# Designing a minibinder against YsiG, mutation by mutation

The chemical problem at this site on UPF0213 protein YsiG, from Lactococcus lactis subsp. lactis, is that greasy side chains lie among charged groups and exposed backbone. A binder has to cover the nonpolar parts while leaving every polar group either a partner or access to water. The candidate here is a helical minibinder of 90 residues.

Target sequence: MNQYFTYILQCSDKTLYCGYTTDLEKRLATHNSGKGAKYTKTRLPVKLLASVDFDNKNDAMSCEWWFKHKLVRKQKLSLIKNDLIKEKFIEYLELKQKKNIHLK

Starting binder sequence: EEPSPSPAGEAELEEIFRLVGQDPRLVFQMYVLRQIRALRKNPGDAGKVRAVERLYEEFRRYARRHPGDDEVQLRAVRRYIARIERLLAQ

This is the structural model for those sequences.
């Protein structure tokens, strides 16, 4: 277990919010107190659906970006249900790295 | 007979239910994160950190073999909390 987290919330309207934090428990409390992100403030309560830990900030932030921009809702929900977010993100990084090596 | 958490472990589990809901995987993940955070404040506990991490990964494998079965997974959560409590008491 590491110190950098990508986390996914379900908002009251059933939409998904993806964020980054170094303190998951504190961040959840901040969201539910109404002091979190603008998006979640109008969609309370929120509940945690998944959390993924990394040993560095870059990977946690890259995972957040990847989850937001490279997946459709069906894929997001499937990865959450099957506990495969970290594994699929690592697979994405390996394919991207392989592509970069080929292009160089 | 399955080991059960101490009264303190039960109280912590109930607090975590209120924080993250009753999804067994999220509940146990939050519990483990709390224990590791506390252990990392003391460098002499690095061995305990690794042992707790191994138990967490063992639980993840167990939970994956019982998809959607929250009752079975919650019983495992309680069993693994008891194992962690014994580990931390050593």
């Amino acid at each position: 277990m590491n110190q950098y987290f990508t986390y996914i919330l379900q908002c009251s309207d059933k939409t998904l919010y993806c964020g980054y934090t170094t303190d998951l428990e504190k961040r959840l409390a901040t969201h539910n107190s109404g002091k979190g992100a603008k998006y979640t403030k109008t969609r309370l309560p929120v509940k945690l659906l998944a959390s993924v830990d990394f040993d560095n900030k870059n990977d946690a932030m890259s995972c957040e970006w990847w989850f937001k921009h490279k997946l459709v809702r069906k894929q997001k929900l499937s990865l959450i249900k099957n506990d495969l977010i970290k594994e699929k993100f690592i697979e994405y990084l390996e394919l991207k790295q392989k592509k970069n090596i080929h292009l160089k | 007979e399955e080991p059960s958490p101490s009264p303190a472990g039960e109280a912590e589990l109930e607090e975590i239910f209120r924080l993250v809901g009753q999804d067994p995987r999220l509940v146990f993940q939050m519990y483990v994160l709390r224990q590791i955070r506390a252990l990392r404040k003391n460098p002499g506990d690095a061995g305990k950190v690794r042992a707790v991490e191994r138990l967490y990964e063992e639980f993840r494998r167990y939970a994956r073999r019982h998809p959607g079965d929250d009752e079975v997974q919650l019983r495992a959560v309680r069993r693994y909390i008891a194992r962690i409590e014994r580990l931390l008491a050593q």

All the structures and effects below are computed predictions, untested at the bench.

In the starting model, the binder's second helix supplies most of the interface, lying across target M1, F5, L24, E25 and the stretch from L48 to S51. Helix 1 meets target E25, while helix 3 reaches target M1, D83 and E87. Each variant is made from the best design so far, the parent, and its mutations carry forward only if it improves on that parent.

## R34S+R40L+E53F

R34S+R40L+E53F is predicted to impair binding severely. In the parent, R34 on helix 2 forms a salt bridge with target E25, while binder R40 and E53, on helices 2 and 3, hydrogen bond to the backbone of target M1. Serine has no charge, and leucine and phenylalanine side chains cannot make those hydrogen bonds. Lost polar anchoring is a plausible cause, but the variant cannot be placed reliably on the target, and no single mutation can be blamed.

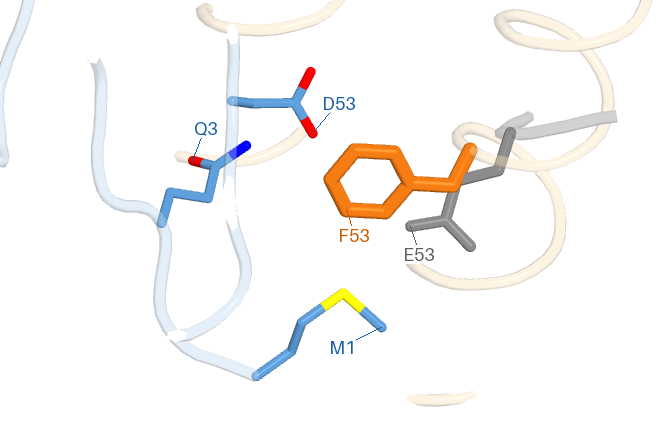
E53F beside target M1, Q3 and D53, with the old side chain in gray, the new one in orange and target residues in blue. In every panel, a dashed line is a polar contact in that particular model; the discussion ignores those that don't recur across predictions.

## Q29K+M30K+V32M

With Q29K+M30K+V32M on the binder, predicted affinity falls far below the parent's. All three sit on helix 2, where Q29 hydrogen bonds to the backbone of target S51, M30 rests against target L24 and E25, and V32 touches target M1. Burying lysines in this face could be costly, even with a glutamate nearby. The modelled binding mode is too uncertain to confirm that.

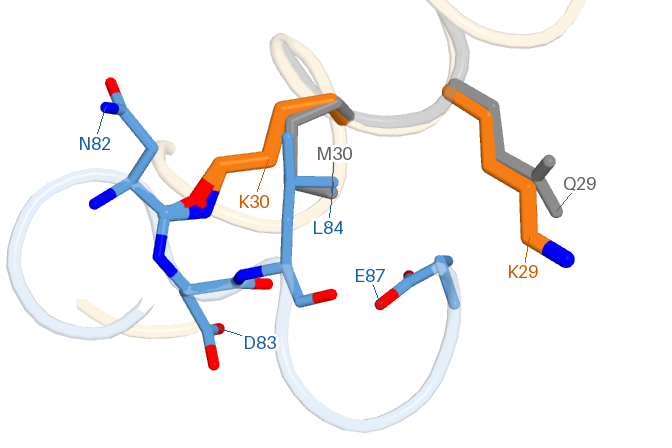
M30K and Q29K, with the old binder laid onto the new pose and target N82, D83, L84 and E87 drawn.

## M30Y+R37N+Y56F

The model suggests that M30Y+R37N+Y56F leaves affinity much lower than before. Binder Y30 stays against target E25 but trades L24 for L28 and L48. Farther along helix 2, N37 loses the arginine's salt bridge to target D23, while F56 on helix 3 still covers target M1.

The whole binder shifts, gaining backbone hydrogen bonds to target L48 but separating binder L33 from target F5 and breaking the bond from binder R40 to target M1. The bulky tyrosine may be levering helix 2 out of place, though its effect is not isolated.

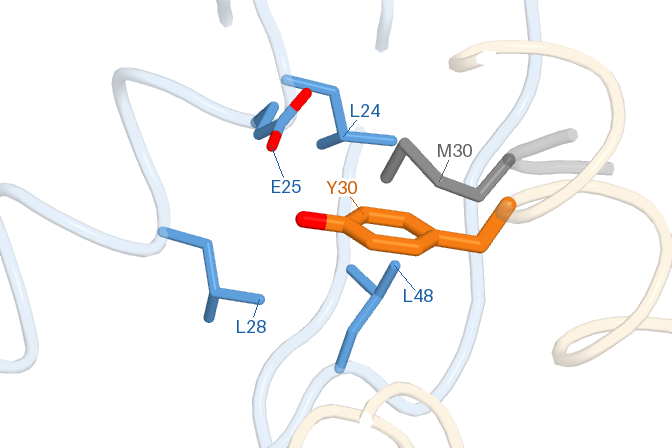
M30Y among target L24, E25, L28 and L48.

## Y56L

Y56L is expected to weaken binding. The tyrosine on helix 3 lies against target M1, whereas leucine finds no lasting contact. Binder I36 and R40 also lose their hold on that methionine, and new contacts elsewhere do not make up the difference. The aromatic ring seems to help enclose target M1, which fits phenylalanine keeping the contact in the previous variant.

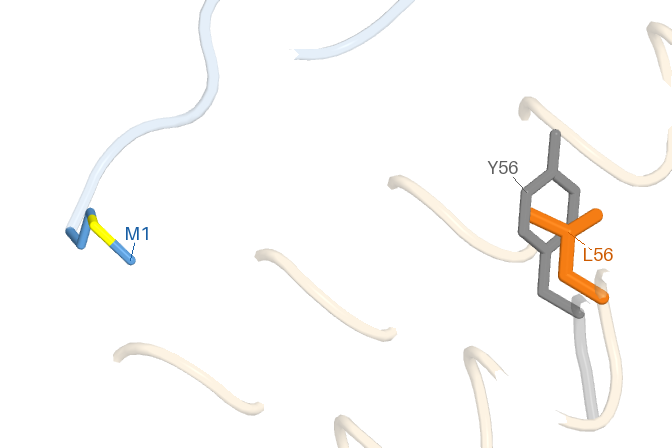
Y56L next to target M1.

## R37Y

With R37Y on the binder, computed affinity roughly matches the parent's, so R37 stays. This helix 2 position exchanges a salt bridge with target D23 for a hydrogen bond to the backbone of target T22. Either the two interactions are worth about the same or neither contributes much.

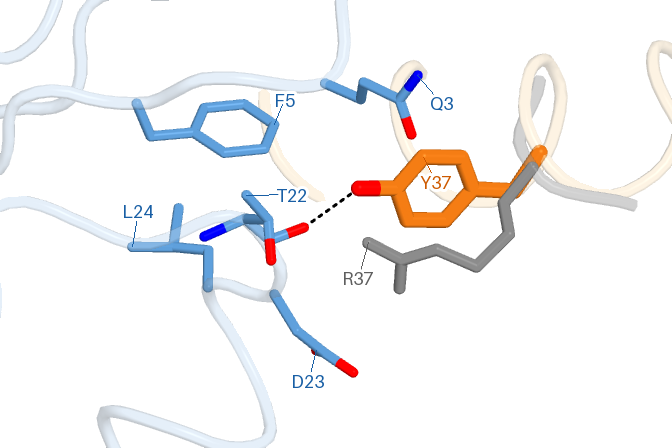
R37Y with target Q3, F5, T22, D23 and L24.

## L26A

The model suggests that L26A raises affinity, and this variant becomes the parent. The leucine, early in helix 2, touches target L48, L49 and A50, while alanine reaches only L48. However, binder V20 now meets target L28 and makes a backbone-to-backbone hydrogen bond with target L48, and binder R25 settles against target D83.

My reading is that leucine acts as a spacer, holding the end of helix 1 away from the target strand. A side chain can look well packed and still keep its neighbours from making better contacts.

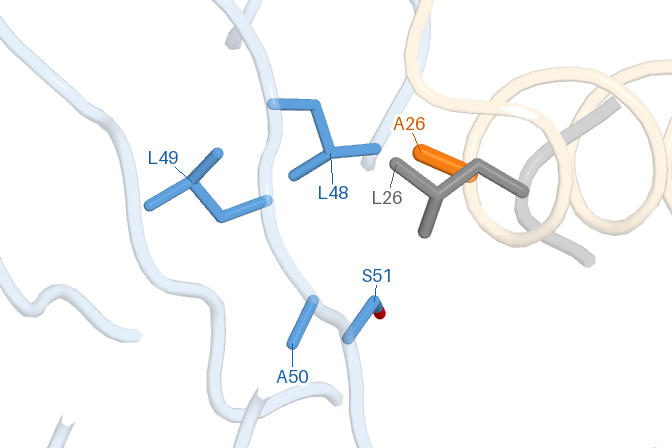
L26A against target L48, L49, A50 and S51.

## Q22D

Q22D is predicted to improve binding, and it is carried forward. In the loop between helices 1 and 2, the glutamine has no regular partner, but aspartate forms a salt bridge with target K47. The likely benefit is a new charge pair that costs no existing contact.

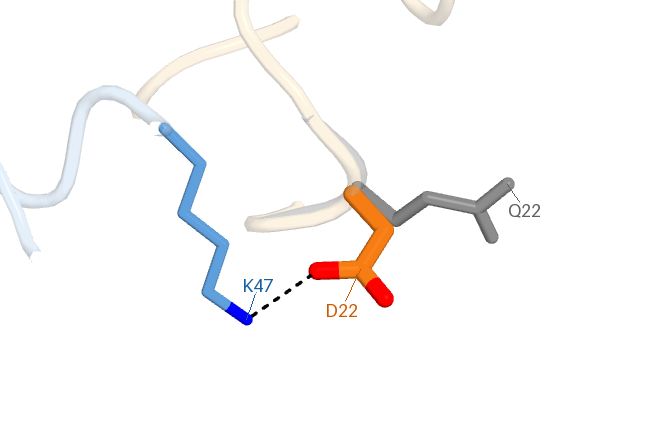
Q22D near target K47.

## L19R

With L19R on the binder, predicted affinity is about level with the parent's, and the mutation is not kept. Leucine on helix 1 leans on target E25 and A29. Arginine instead forms a salt bridge with that glutamate, while binder V20 loses its packing against target L48. The new ion pair may only repay the lost packing and the cost of stripping water from the charges.

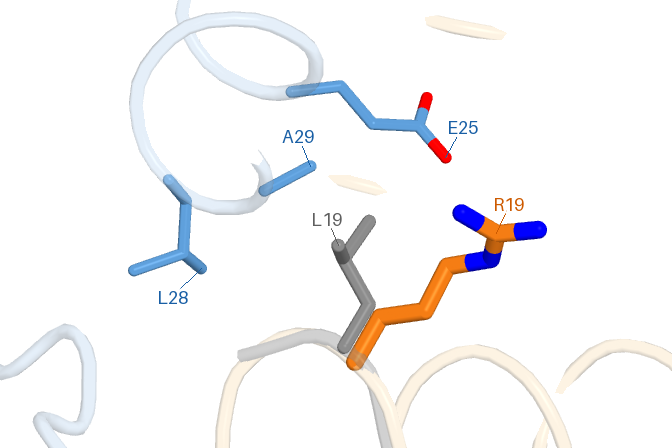
L19R with target E25, L28 and A29.

## R64H

The model suggests that R64H leaves affinity lower than before. From helix 3, arginine bridges to target D83 and E87 and hydrogen bonds to the D83 backbone. Histidine instead touches target N82 and bonds to its backbone, and other contacts, including binder P67 with target K81, disappear. Being shorter and mostly neutral, histidine is presumably a poor match for this acidic patch.

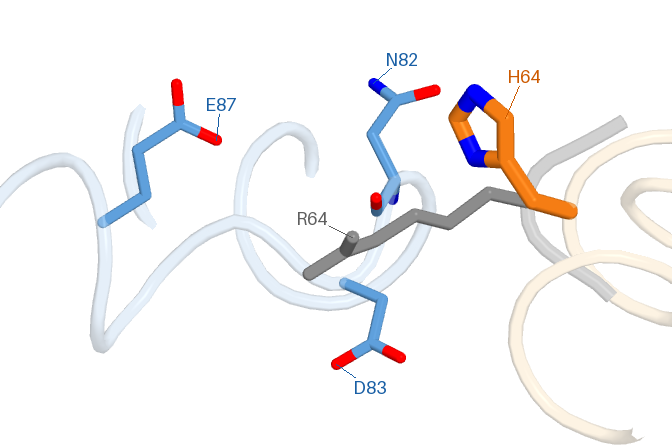
R64H beside target N82, D83 and E87.

## S4E

S4E is predicted to impair binding. Position 4 lies in the binder's N-terminal loop, and neither residue engages the target consistently. Binder V20 and R25 lose packing against target L48 and D83 respectively, but the contacts do not explain how the mutation causes this.

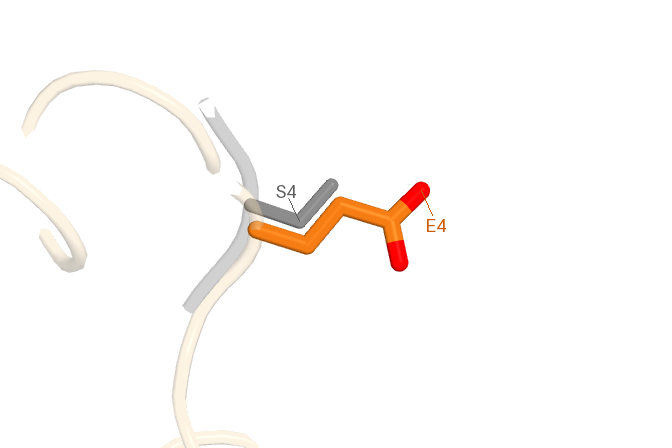
S4E, with no target residue close enough to be drawn.

## D22E

With D22E on the binder, expected affinity drops relative to the parent. Glutamate keeps the salt bridge to target K47 and adds packing against it, yet binder L19 parts from target A29 and binder R25 from target D83. Since the charge is unchanged, reach may be the issue: the extra methylene could require the loop to sit differently to make the same pair.

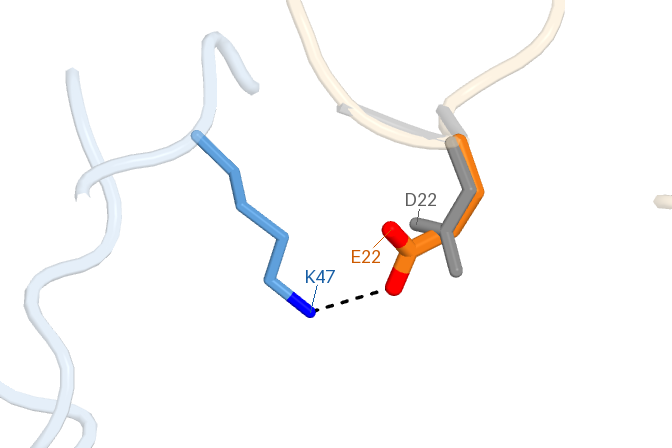
D22E next to target K47.

## Q29H

The model suggests that Q29H lowers affinity. On helix 2, histidine preserves the glutamine's contacts with target M1 and S51, including the backbone hydrogen bond, and adds another hydrogen bond to S51. Elsewhere, binder E15 comes close to the like-charged target E25. That repulsion might contribute, but the local contacts give no clear reason for the loss.

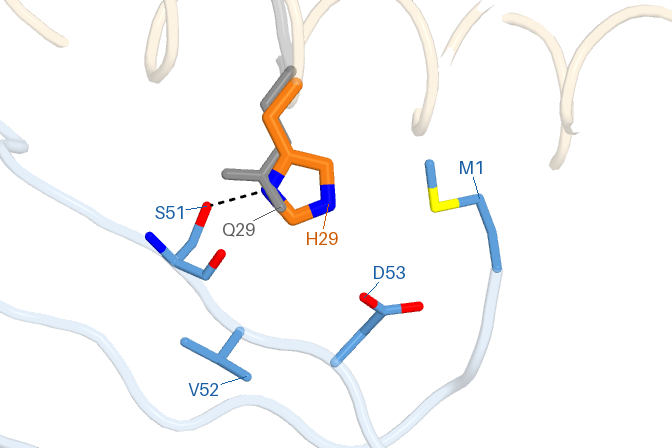
Q29H with target M1, S51, V52 and D53.

## E1Q+D23V+M30I

E1Q+D23V+M30I is expected to strengthen binding, and all three mutations enter the parent. Binder position 1 has no persistent contact before or after. In the loop, binder D23 only grazes target L48 and L49, whereas valine nestles against target K47 and L49. On helix 2, I30 keeps the methionine's contacts with target L24 and E25 and adds L48.

Binder L19 and V20 give up some packing. Both branched side chains look well suited to this leucine-rich surface, but the credit cannot be divided among the mutations.

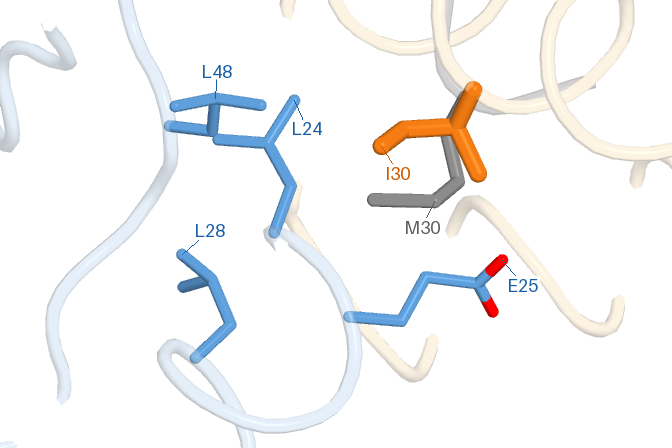
M30I among target L24, E25, L28 and L48.

## L19K+V23E+E53Y

With L19K+V23E+E53Y on the binder, modelled affinity is about the same, so the parent stands. Binder K19 leaves target E25 and just brushes L28 and N32. Binder E23 keeps target L49 but loses K47, despite the opposite charges. Binder Y53 replaces a hydrogen bond to the backbone of target M1 with packing against that residue.

Around that methionine, binder R40 gains packing while Q29 and V32 lose it. The mutations may each be neutral, or their effects may cancel.

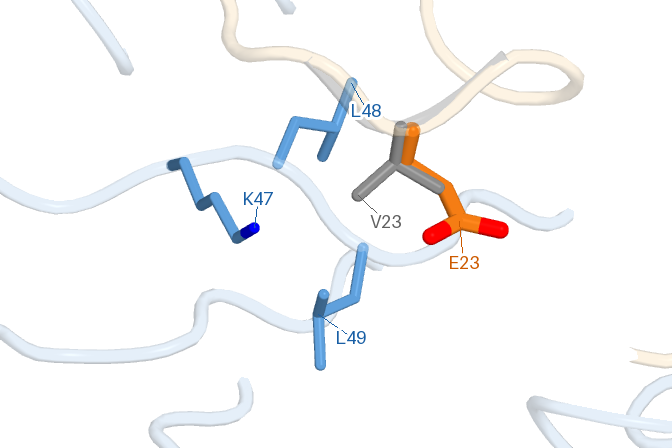
V23E beside target K47, L48 and L49.

## L19T

The model suggests that L19T leaves affinity about where it was, and the parent keeps leucine. Threonine gives up target E25 and only skims target L28 and N32. Binder V20 regains packing against target L48, while hydrogen bonds to the backbone of target K81 and S51 are lost. Together with the arginine and lysine variants, this points to a tolerant position on helix 1.

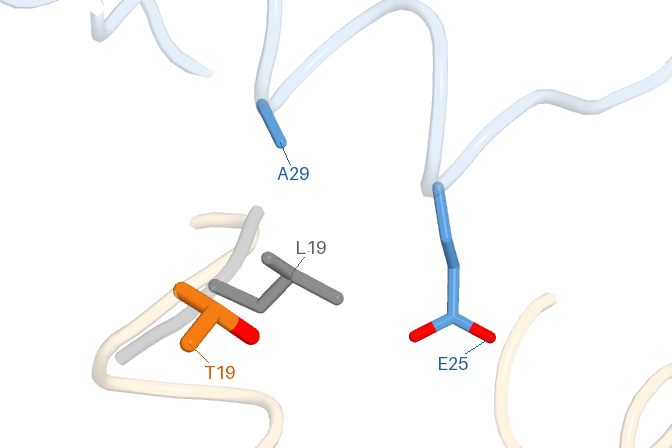
L19T near target E25 and A29.

## The resulting design

The best design overall is E1Q+Q22D+D23V+L26A+M30I. It is predicted to bind far better than the starting binder, and its interface is modelled with confidence.

Final binder sequence: QEPSPSPAGEAELEEIFRLVGDVPRAVFQIYVLRQIRALRKNPGDAGKVRAVERLYEEFRRYARRHPGDDEVQLRAVRRYIARIERLLAQ

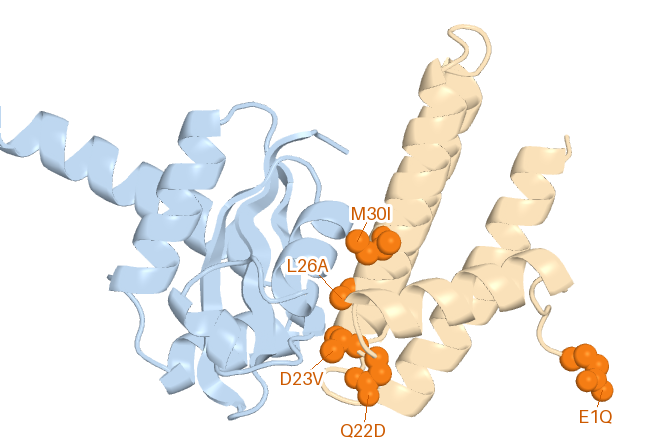
The whole final complex, with the target in pale blue, the binder in pale orange and side chains that differ from the start as orange spheres.

## What this target wants from a binder

The predictions favor a close fit along the target's K47 to S51 strand. On the binder, that means a small residue at 26, which appears to let V20 pair with the backbone of target L48, and a short acid at 22 facing target K47. Branched nonpolar residues at binder 23 and 30 fit too, although they are supported only in combination. Glutamine is preferred to histidine at binder 29.

Target M1 is best surrounded by binder V32, L33, I36 and an aromatic residue at 56, with binder R40 and E53 bonding to its backbone. The target's acids are met by arginines: binder R34 at E25, and binder R60 and R64 at D83 and E87. Of these, only R64 is changed on its own. Binder positions 19 and 37 allow more freedom.

The predictions argue against leucine at binder 26 or 56, a longer acid at 22, histidine at 64 and, for unclear reasons, glutamate at 4. The largest predicted losses come with combined mutations that strip several polar anchors, put lysines into the contact face of helix 2, or include a bulky ring at 30.